# Mutations in a nanobody designed against a DUF3006 domain-containing protein

Target, a DUF3006 domain-containing protein from Eubacteriales: MKNEQEYIILQIQEDDYGCEERPVGAKRTVFVRLKDAKENERMIRQEDDWLYEQGIDEGDLVVLTENHLYKKWKRGK

Starting nanobody (VHH), numbered sequentially along the chain: QVQLVESGGGLVQPGGSLRLSCAASGFTISNKRLGWFRQDPGKEREFVAALSASGGSTAYADSVKGRFTISRDNAKNTLYLQMNNPKPEDTAVYYCARGRASGPMTGTEYVRYWGQGTQVTVSS

Co-folded model of the target and the binder:
């Protein structure tokens, strides 16, 4: 089994453009704050569409591979 | 587990008022994109109102501007929709919604979690 670095999602920083539309043509990215098993935190950028398609939310256990977050299954569910 | 539970729906007379509540659990509503949608039988859900993540700005569908007010109480982890001067056209199932991390709350494609809905009926 190849060990990939595991993290807990502490926070997904939502934007605050208010309720107005964004400029078109740009990928929407957000900052994600992660915590590893040693309690070290890091901040990475992920596309919002990626997080949505992967079903990733705060509190999820994830792995980071080639700068993309992937959700690990939840124990018991 | 994220849950949104609407309450406060029911029968109201035109010109009256009604306040809907949306109790959130499994997350803290502060700094989240939140809103209300509604659905007529046989139609798609339509946008009603949105509150920005900071709570600093709001948006409303033209059909409800000046009559409905969205707000939240972070201490109670609850979102509200105050419906003043409702009209028969406002009869619908109302849904509480939490948005994705980005994008406007004006379309269903920007909603990540939905409540189960509460019926509002405005008598004619």
């Amino acid at each position: 089994m190849k060990n990939e670095q595991e993290y807990i999602i502490l926070q997904i920083q939502e934007d605050d453009y208010g309720c107005e539309e964004r400029p078109v043509g740009a990928k929407r990215t957000v900052f994600v704050r992660l915590k590893d098993a040693k309690e070290n935190e890091r901040m990475i950028r992920q596309e919002d569409d990626w997080l949505y398609e992967q079903g990733i939310d705060e509190g999820d256990l994830v792995v980071l591979t080639e700068n993309h977050l992937y959700k690990k299954w939840k124990r018991g569910k | 587990q994220v849950q949104l539970v609407e309450s406060g729906g029911g029968l109201v007379q035109p010109g009256g008022s009604l306040r809907l509540s949306c109790a959130a659990s499994g997350f803290t509503i502060s700094n989240k994109r939140l809103g209300w949608f509604r659905q007529d039988p046989g139609k798609e859900r339509e946008f009603v109102a949105a509150l920005s993540a900071s709570g600093g700005s709001t948006a409303y569908a033209d059909s409800v501007k000046g009559r409905f007010t969205i707000s939240r109480d972070n201490a109670k982890n609850t979102l509200y929709l105050q419906m003043n001067n409702p009209k028969p056209e406002d009869t619908a199932v109302y849904y509480c919604a939490r948005g994705r991390a980005s994008g406007p709350m004006t379309g269903t494609e920007y909603v990540r979690y939905w409540g189960q809905g509460t019926q509002v009926t405005v008598s004619s």

All structures and binding changes described here were predicted by computation, not observed experimentally.

## Step 1: Ile101 and Tyr112

With isoleucine in place of Ala101 and tyrosine in place of Arg112, both in the binder's CDR3, predicted binding dropped. Ala101 had packed against target Val30 and shared a backbone hydrogen bond with Asp15. Arg112 had rested against target Tyr52 and Asp57 and hydrogen-bonded to the backbone of Gly55 and Ile56. The variant could not be placed reliably, so contacts did not explain the drop. The starting design remained the incumbent.

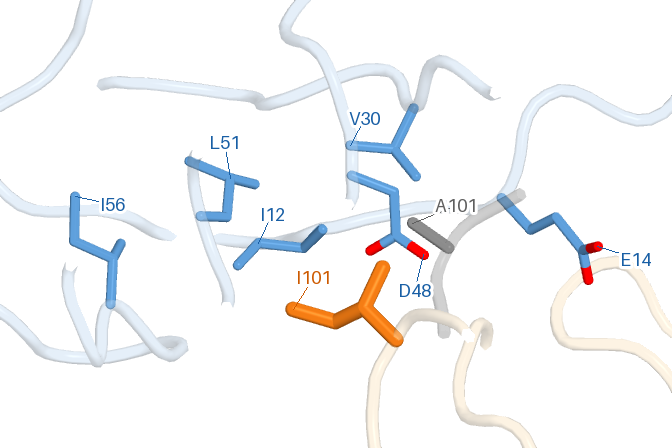
Isoleucine (orange) in place of Ala101 (gray), with target residues including Val30 and Asp48 in blue. Each close-up shows one of several predicted models, with close polar atoms joined by dashes; the discussion ignores those that don't recur across predictions.

## Step 2: Lys31 and Tyr112

Lysine in place of Asn31 (CDR1) and tyrosine in place of Arg112 were computed to favor binding. Asn31 had only grazed target Glu14, whereas Lys31 packed against Gln13 and formed a backbone hydrogen bond with Glu14. Tyr112 kept only the contact with target Tyr52, a plausible partner for an aromatic ring.

The pose shifted, and binder Thr28 gained hydrogen bonds to target Gln11 and Glu58. Binder Arg33 and Ala101 lost their bonds to target Asp15, and Arg100 its packing against Asp48. Both mutations were carried forward, their contributions unresolved.

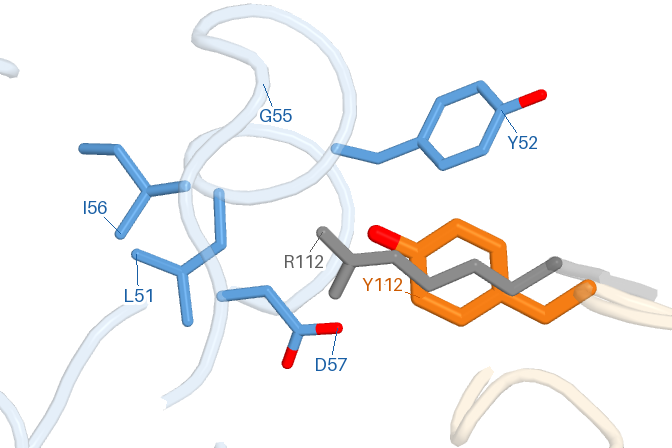
Tyrosine in place of Arg112, near target Tyr52 and Asp57.

## Step 3: Glu30, Asn31 and Ala102

On this prediction, glutamate in place of Ser30 (CDR1), asparagine in place of Lys31 and alanine in place of Ser102 (CDR3) weakened binding. Besides the Lys31 contacts, the incumbent had hydrogen bonds from the Ser30 backbone to target Gln11 and from Ser102 to target Asp48. No dependable pose showed what became of them, and the mutations were discarded.

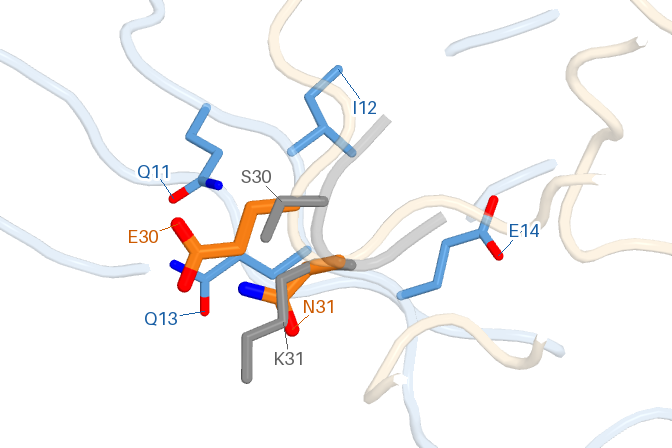
Asparagine in place of Lys31 and glutamate in place of Ser30, beside target Gln11 to Glu14.

## Step 4: Met57 and Ser101

Methionine in place of Ser57 (CDR2) and serine in place of Ala101 were a probable impairment in the model. Ser57 had brushed target Gly18 and Cys19, and the longer methionine brushed only Gly18. Ser101 kept alanine's packing against target Glu14 but not against Asp48. This thinner contact may have accounted for the result. Neither mutation was kept.

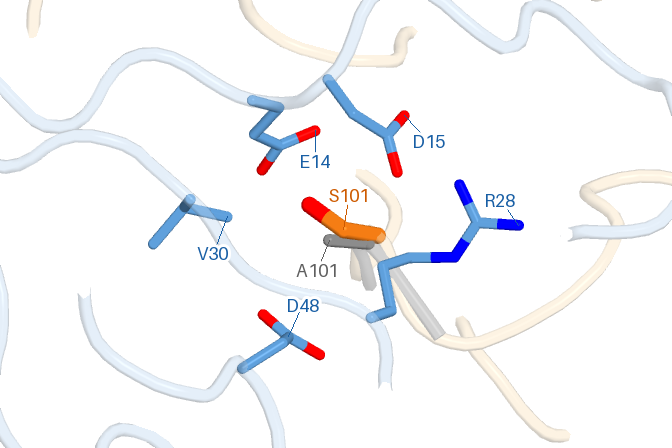
Serine in place of Ala101, near target Glu14 and Asp48.

## Step 5: Glu30 and Asp112

Given glutamate in place of Ser30 and aspartate in place of Tyr112, predicted binding fell. The ring that had lain against target Tyr52 was removed, and negative charge was added against an acid-rich target. Repulsion was plausible, but the pose was too uncertain to confirm it. The incumbent stood.

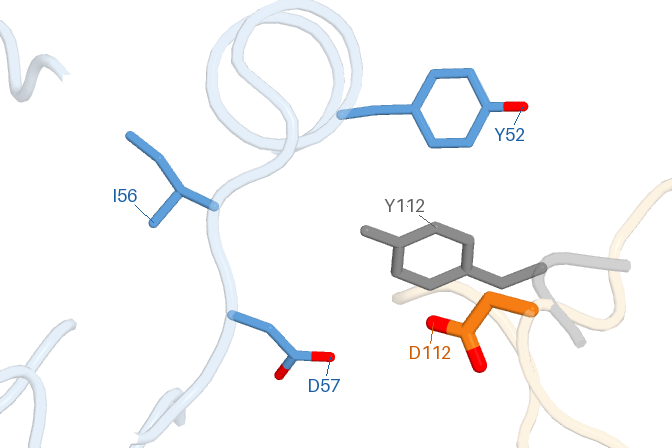
Aspartate in place of Tyr112, near target Tyr52 and Asp57.

## Step 6: Leu30 and Gln103

Leucine in place of Ser30 and glutamine in place of Gly103 (CDR3) were computed to disfavor binding. Ser30 had bonded to target Gln11 through its backbone, and Gly103 had made no persistent contact. With the variant's position unresolved, contacts offered no explanation. Both mutations were dropped.

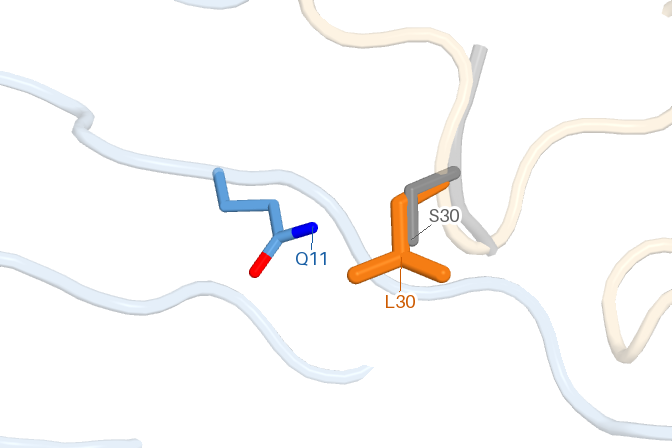
Leucine in place of Ser30, beside target Gln11.

## Step 7: Thr31 and Asn100

By this prediction, threonine in place of Lys31 and asparagine in place of Arg100 (CDR3) made binding much weaker. Arg100 had formed salt bridges with Asp48 and Asp49 on a target helix and packed against Tyr52. Short, neutral asparagine cannot form salt bridges, which was a likely cost. However, Lys31 was also removed and no reliable pose emerged. The incumbent was retained.

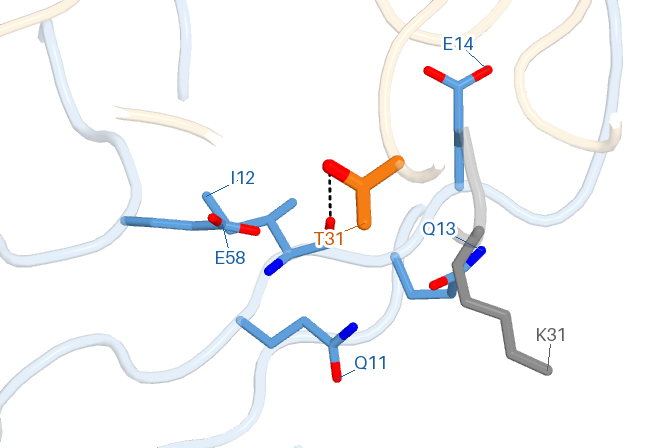
Threonine in place of Lys31, near target Gln13 and Glu14.

## Step 8: His33 and Ala102

Histidine in place of Arg33 (CDR1) and alanine in place of Ser102 were a probable improvement in the model. His33 preserved arginine's backbone hydrogen bond to target Glu14, added further hydrogen bonding to that residue and packed against Tyr17. Its compact polar ring may have suited this target loop better. Ala102 lost serine's hydrogen bond to target Asp48, but its backbone bonded to Arg22. The pair entered the incumbent together.

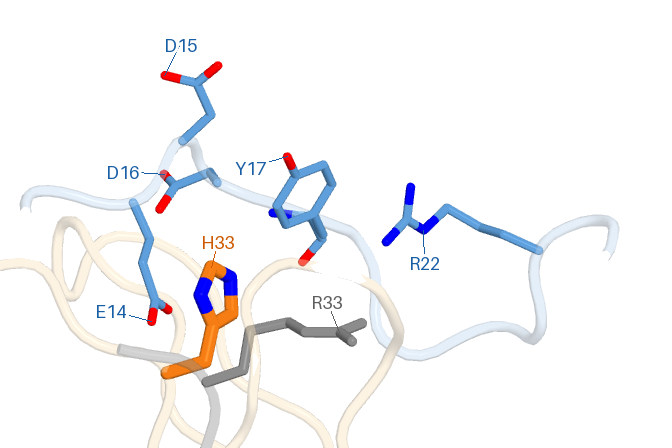
Histidine in place of Arg33, near target Glu14 and Tyr17.

## Step 9: Gly53, Asn100 and Lys112

With glycine in place of Ala53 (CDR2), asparagine in place of Arg100 and lysine in place of Tyr112, predicted binding dropped sharply. Ala53 had packed against target Glu14, with a backbone hydrogen bond to Asp16. The other mutations removed the charge facing target Asp48 and Asp49 and the ring facing Tyr52. Any of these could have mattered, as the variant lacked a trustworthy pose. None was kept.

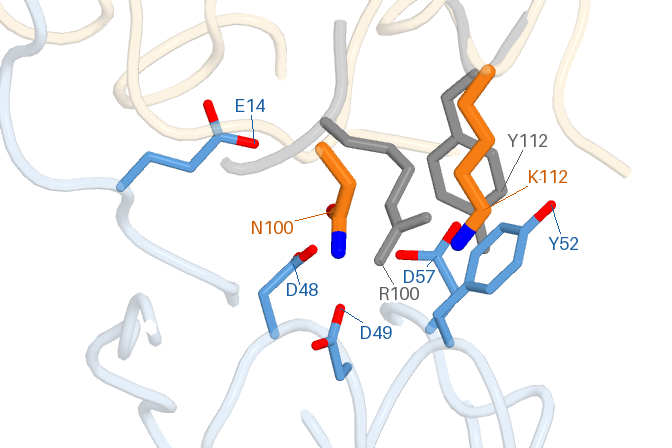
Asparagine in place of Arg100 and lysine in place of Tyr112, laid onto the incumbent's pose near target Asp48, Asp49 and Tyr52.

## Step 10: Arg33 and Arg112

Arginine in place of both His33 and Tyr112 was computed to be strongly negative for binding. Arg33 regained its salt bridge with target Asp15 but lost histidine's packing against Tyr17. Arg112 again reached target Gly55, Ile56 and Asp57, and binder Arg100 and Ala101 recovered their starting contacts.

Meanwhile, hydrogen bonds from binder Thr28 to target Glu58 and from Ser30 to Gln11 disappeared. The arginines seemed to restore the starting arrangement at CDR1's expense, suggesting that added positive charge was not enough on this acidic surface. The incumbent stood.

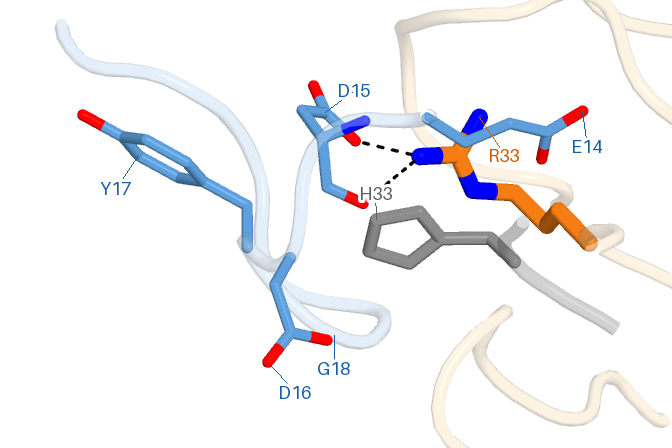
Arginine in place of His33, near target Glu14, Asp15 and Tyr17.

## Step 11: Asn31, Ile32 and Ile101

On this prediction, asparagine in place of Lys31, isoleucine in place of Lys32 (CDR1) and isoleucine in place of Ala101 strengthened binding. Ala101 had touched target Glu14 and Asp48, with a backbone bond to Arg22. Ile101 packed against Ile12, Gln13, Glu14 and Val30, and its backbone bonded to Asp48. Its branched hydrocarbon plausibly suited the nonpolar Ile12 and Val30 on the target's strands.

Asn31 exchanged lysine's contacts for a hydrogen bond to the target Ile12 backbone. Lys32 had contacted target Ile12 and Glu14 and formed a salt bridge with Glu58, whereas Ile32 made no lasting contact. As the pose shifted, binder Thr28 and Ser30 lost their bonds to target Glu58 and Gln11. Binder His33 now packed against target Cys19, and Ser52 and Ala53 bonded to Glu14.

All three mutations were carried forward. Ile101 had also appeared in the poorer step 1 variant, so any benefit probably depended on context.

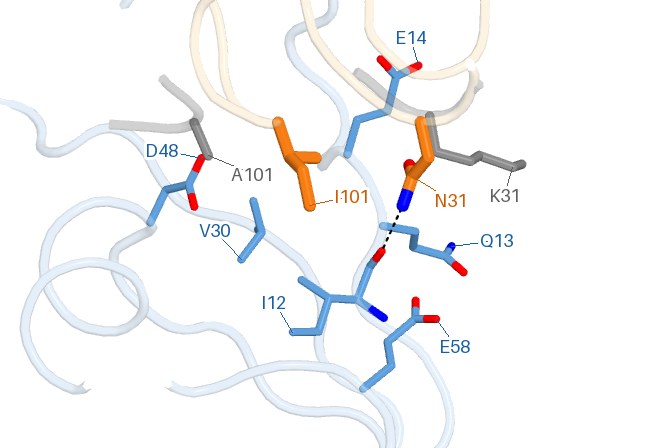
Isoleucine in place of Ala101 and asparagine in place of Lys31, with the old binder laid onto the new pose near target Ile12, Glu14 and Val30.

## Step 12: Ser102 and Arg112

Serine in place of Ala102 and arginine in place of Tyr112 were a probable large impairment in the model. Ala102 had packed against target Arg28 and Asp48, its backbone bonding to the latter. Tyr112 had hydrogen-bonded to target Asp49 while lying against Tyr52. The variant's pose was indeterminate, leaving the cause open, and it was discarded.

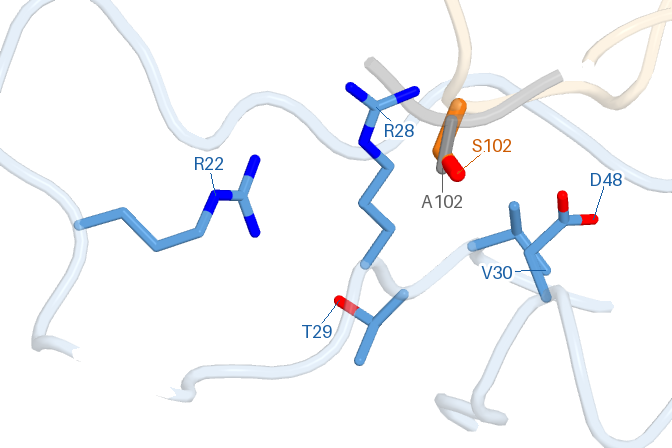
Serine in place of Ala102, near target Arg28 and Asp48.

## Step 13: Arg33 and Arg112

Given arginine in place of both His33 and Tyr112, now in the newer incumbent, predicted binding fell steeply. The rings had packed against target Cys19 and Tyr52, respectively. No reliable pose emerged, but the agreement with step 10 suggested that long, charged side chains suited at least one site poorly. Both rings stayed.

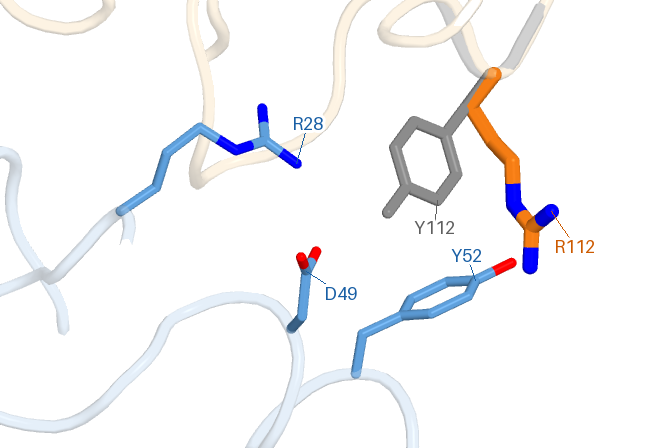
Arginine in place of Tyr112, laid onto the incumbent's pose near target Asp49 and Tyr52.

## Step 14: Glu31, Val101 and Phe110

Glutamate in place of Asn31, valine in place of Ile101 and phenylalanine in place of Tyr110 (CDR3) were computed to disfavor binding strongly. They added charge near the target Ile12 backbone, shortened the side chain against Val30 and removed a hydroxyl from the ring against Arg28. Without a credible pose, these effects could not be weighed. None was retained.

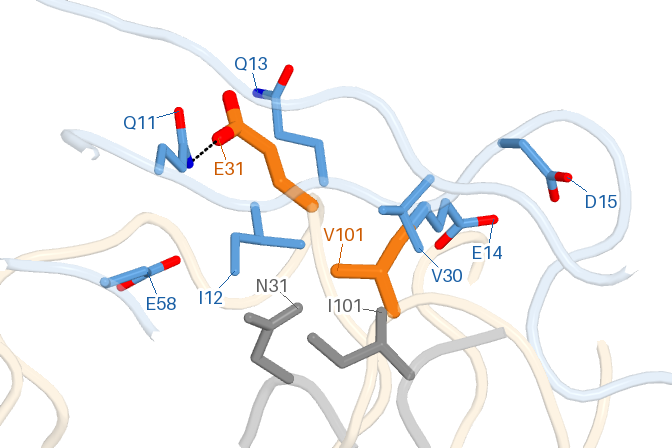
Valine in place of Ile101 and glutamate in place of Asn31, near target Ile12, Glu14 and Val30.

## Step 15: Leu57, Gly102 and Phe112

By this prediction, leucine in place of Ser57, glycine in place of Ala102 and phenylalanine in place of Tyr112 made binding far weaker. Ser57 had packed against target Gly18 and Cys19 and hydrogen-bonded to the Cys19 backbone. The mutations removed its hydroxyl, the methyl against target Arg28 and the hydroxyl facing Asp49. Each was a plausible cost, though the pose was uncertain. The incumbent stood.

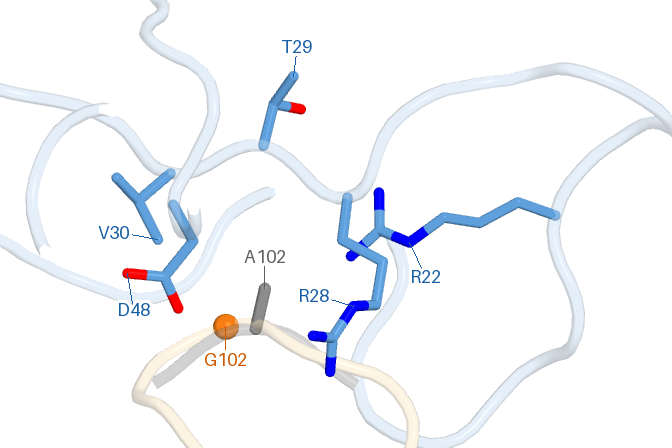
Glycine in place of Ala102, laid onto the incumbent's pose near target Arg28 and Asp48.

## Step 16: Leu101 and Asn112

Leucine in place of Ile101 and asparagine in place of Tyr112 were a probable severe impairment in the model. Leucine's different branching may have fitted target Ile12 and Val30 less well, and asparagine offered no ring to Tyr52. No dependable pose tested either idea, and both mutations were dropped.

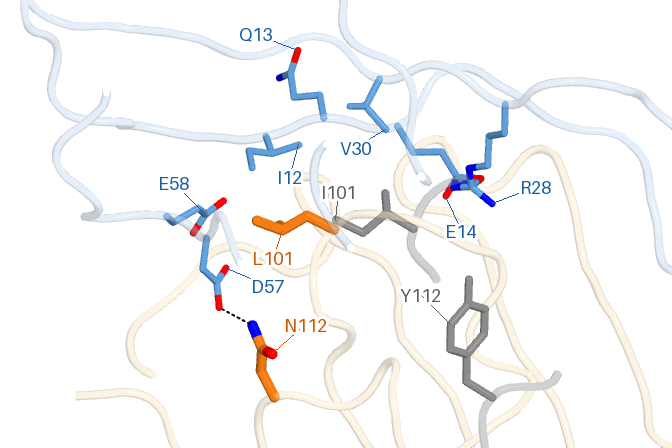
Leucine in place of Ile101 and asparagine in place of Tyr112, with target Ile12, Arg28 and Val30.

## Step 17: Ile59, Asn103 and Trp112

With isoleucine in place of Ala59 (CDR2), asparagine in place of Gly103 and tryptophan in place of Tyr112, predicted binding dropped markedly. Ala59 had only skimmed target Cys19, and the Gly103 backbone had bonded to target Arg22. Every replacement was bulkier, so crowding was possible, but the variant could not be placed with confidence and was not kept.

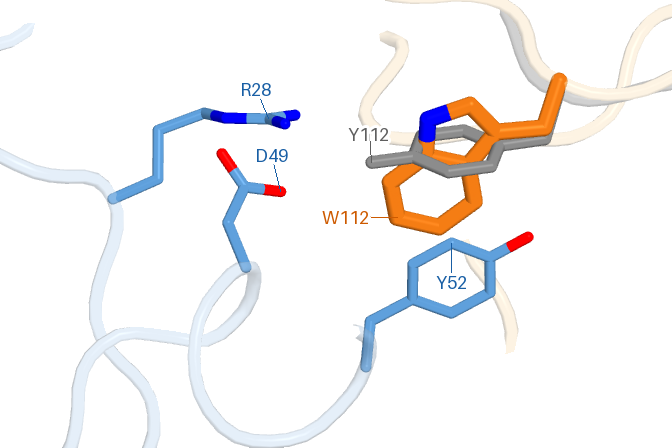
Tryptophan in place of Tyr112, laid onto the incumbent's pose near target Asp49 and Tyr52.

## The final design

The step 11 design was the best overall, predicted to bind far better than the start, with a moderately confident interface. It differed from the start at Ile32, His33, Ile101, Ala102 and Tyr112.

Final sequence: QVQLVESGGGLVQPGGSLRLSCAASGFTISNIHLGWFRQDPGKEREFVAALSASGGSTAYADSVKGRFTISRDNAKNTLYLQMNNPKPEDTAVYYCARGRIAGPMTGTEYVYYWGQGTQVTVSS

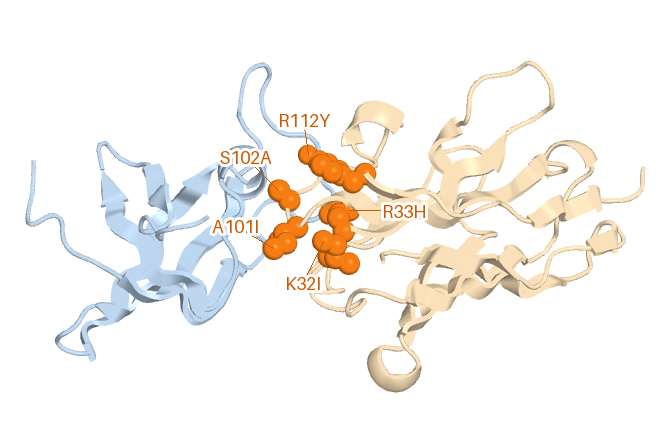
The final complex, with the target pale blue, the binder pale orange and side chains that differ from the start as orange spheres.

## What the predictions favored

CDR3 carried much of the interface. Against the target helix, the predictions favored a long, positive Arg100 at Asp48 and Tyr52, and the ring and hydroxyl of Tyr112 at Tyr52 and Asp49. They favored a branched, nonpolar Ile101 against target Ile12 and Val30, followed by small Ala102 and Gly103, whose backbones bonded to target Asp48 and Arg22. Binder Pro104, Thr106 and Tyr110 covered target Glu21 and Arg28.

Along the target loop from Glu14 to Cys19, compact, mostly polar binder residues were favored: His33, Ser52, Ala53, Ser54 and Ser57. Binder Asn31 supplied a hydrogen bond to the neighboring Ile12 backbone.

The predictions argued against removing Arg100, replacing Tyr112, enlarging Ser30, Ser57 or Gly103, and restoring arginine at positions 33 and 112 simply to match the target's negative charge. Because every step combined mutations, these preferences remained inferences about individual positions.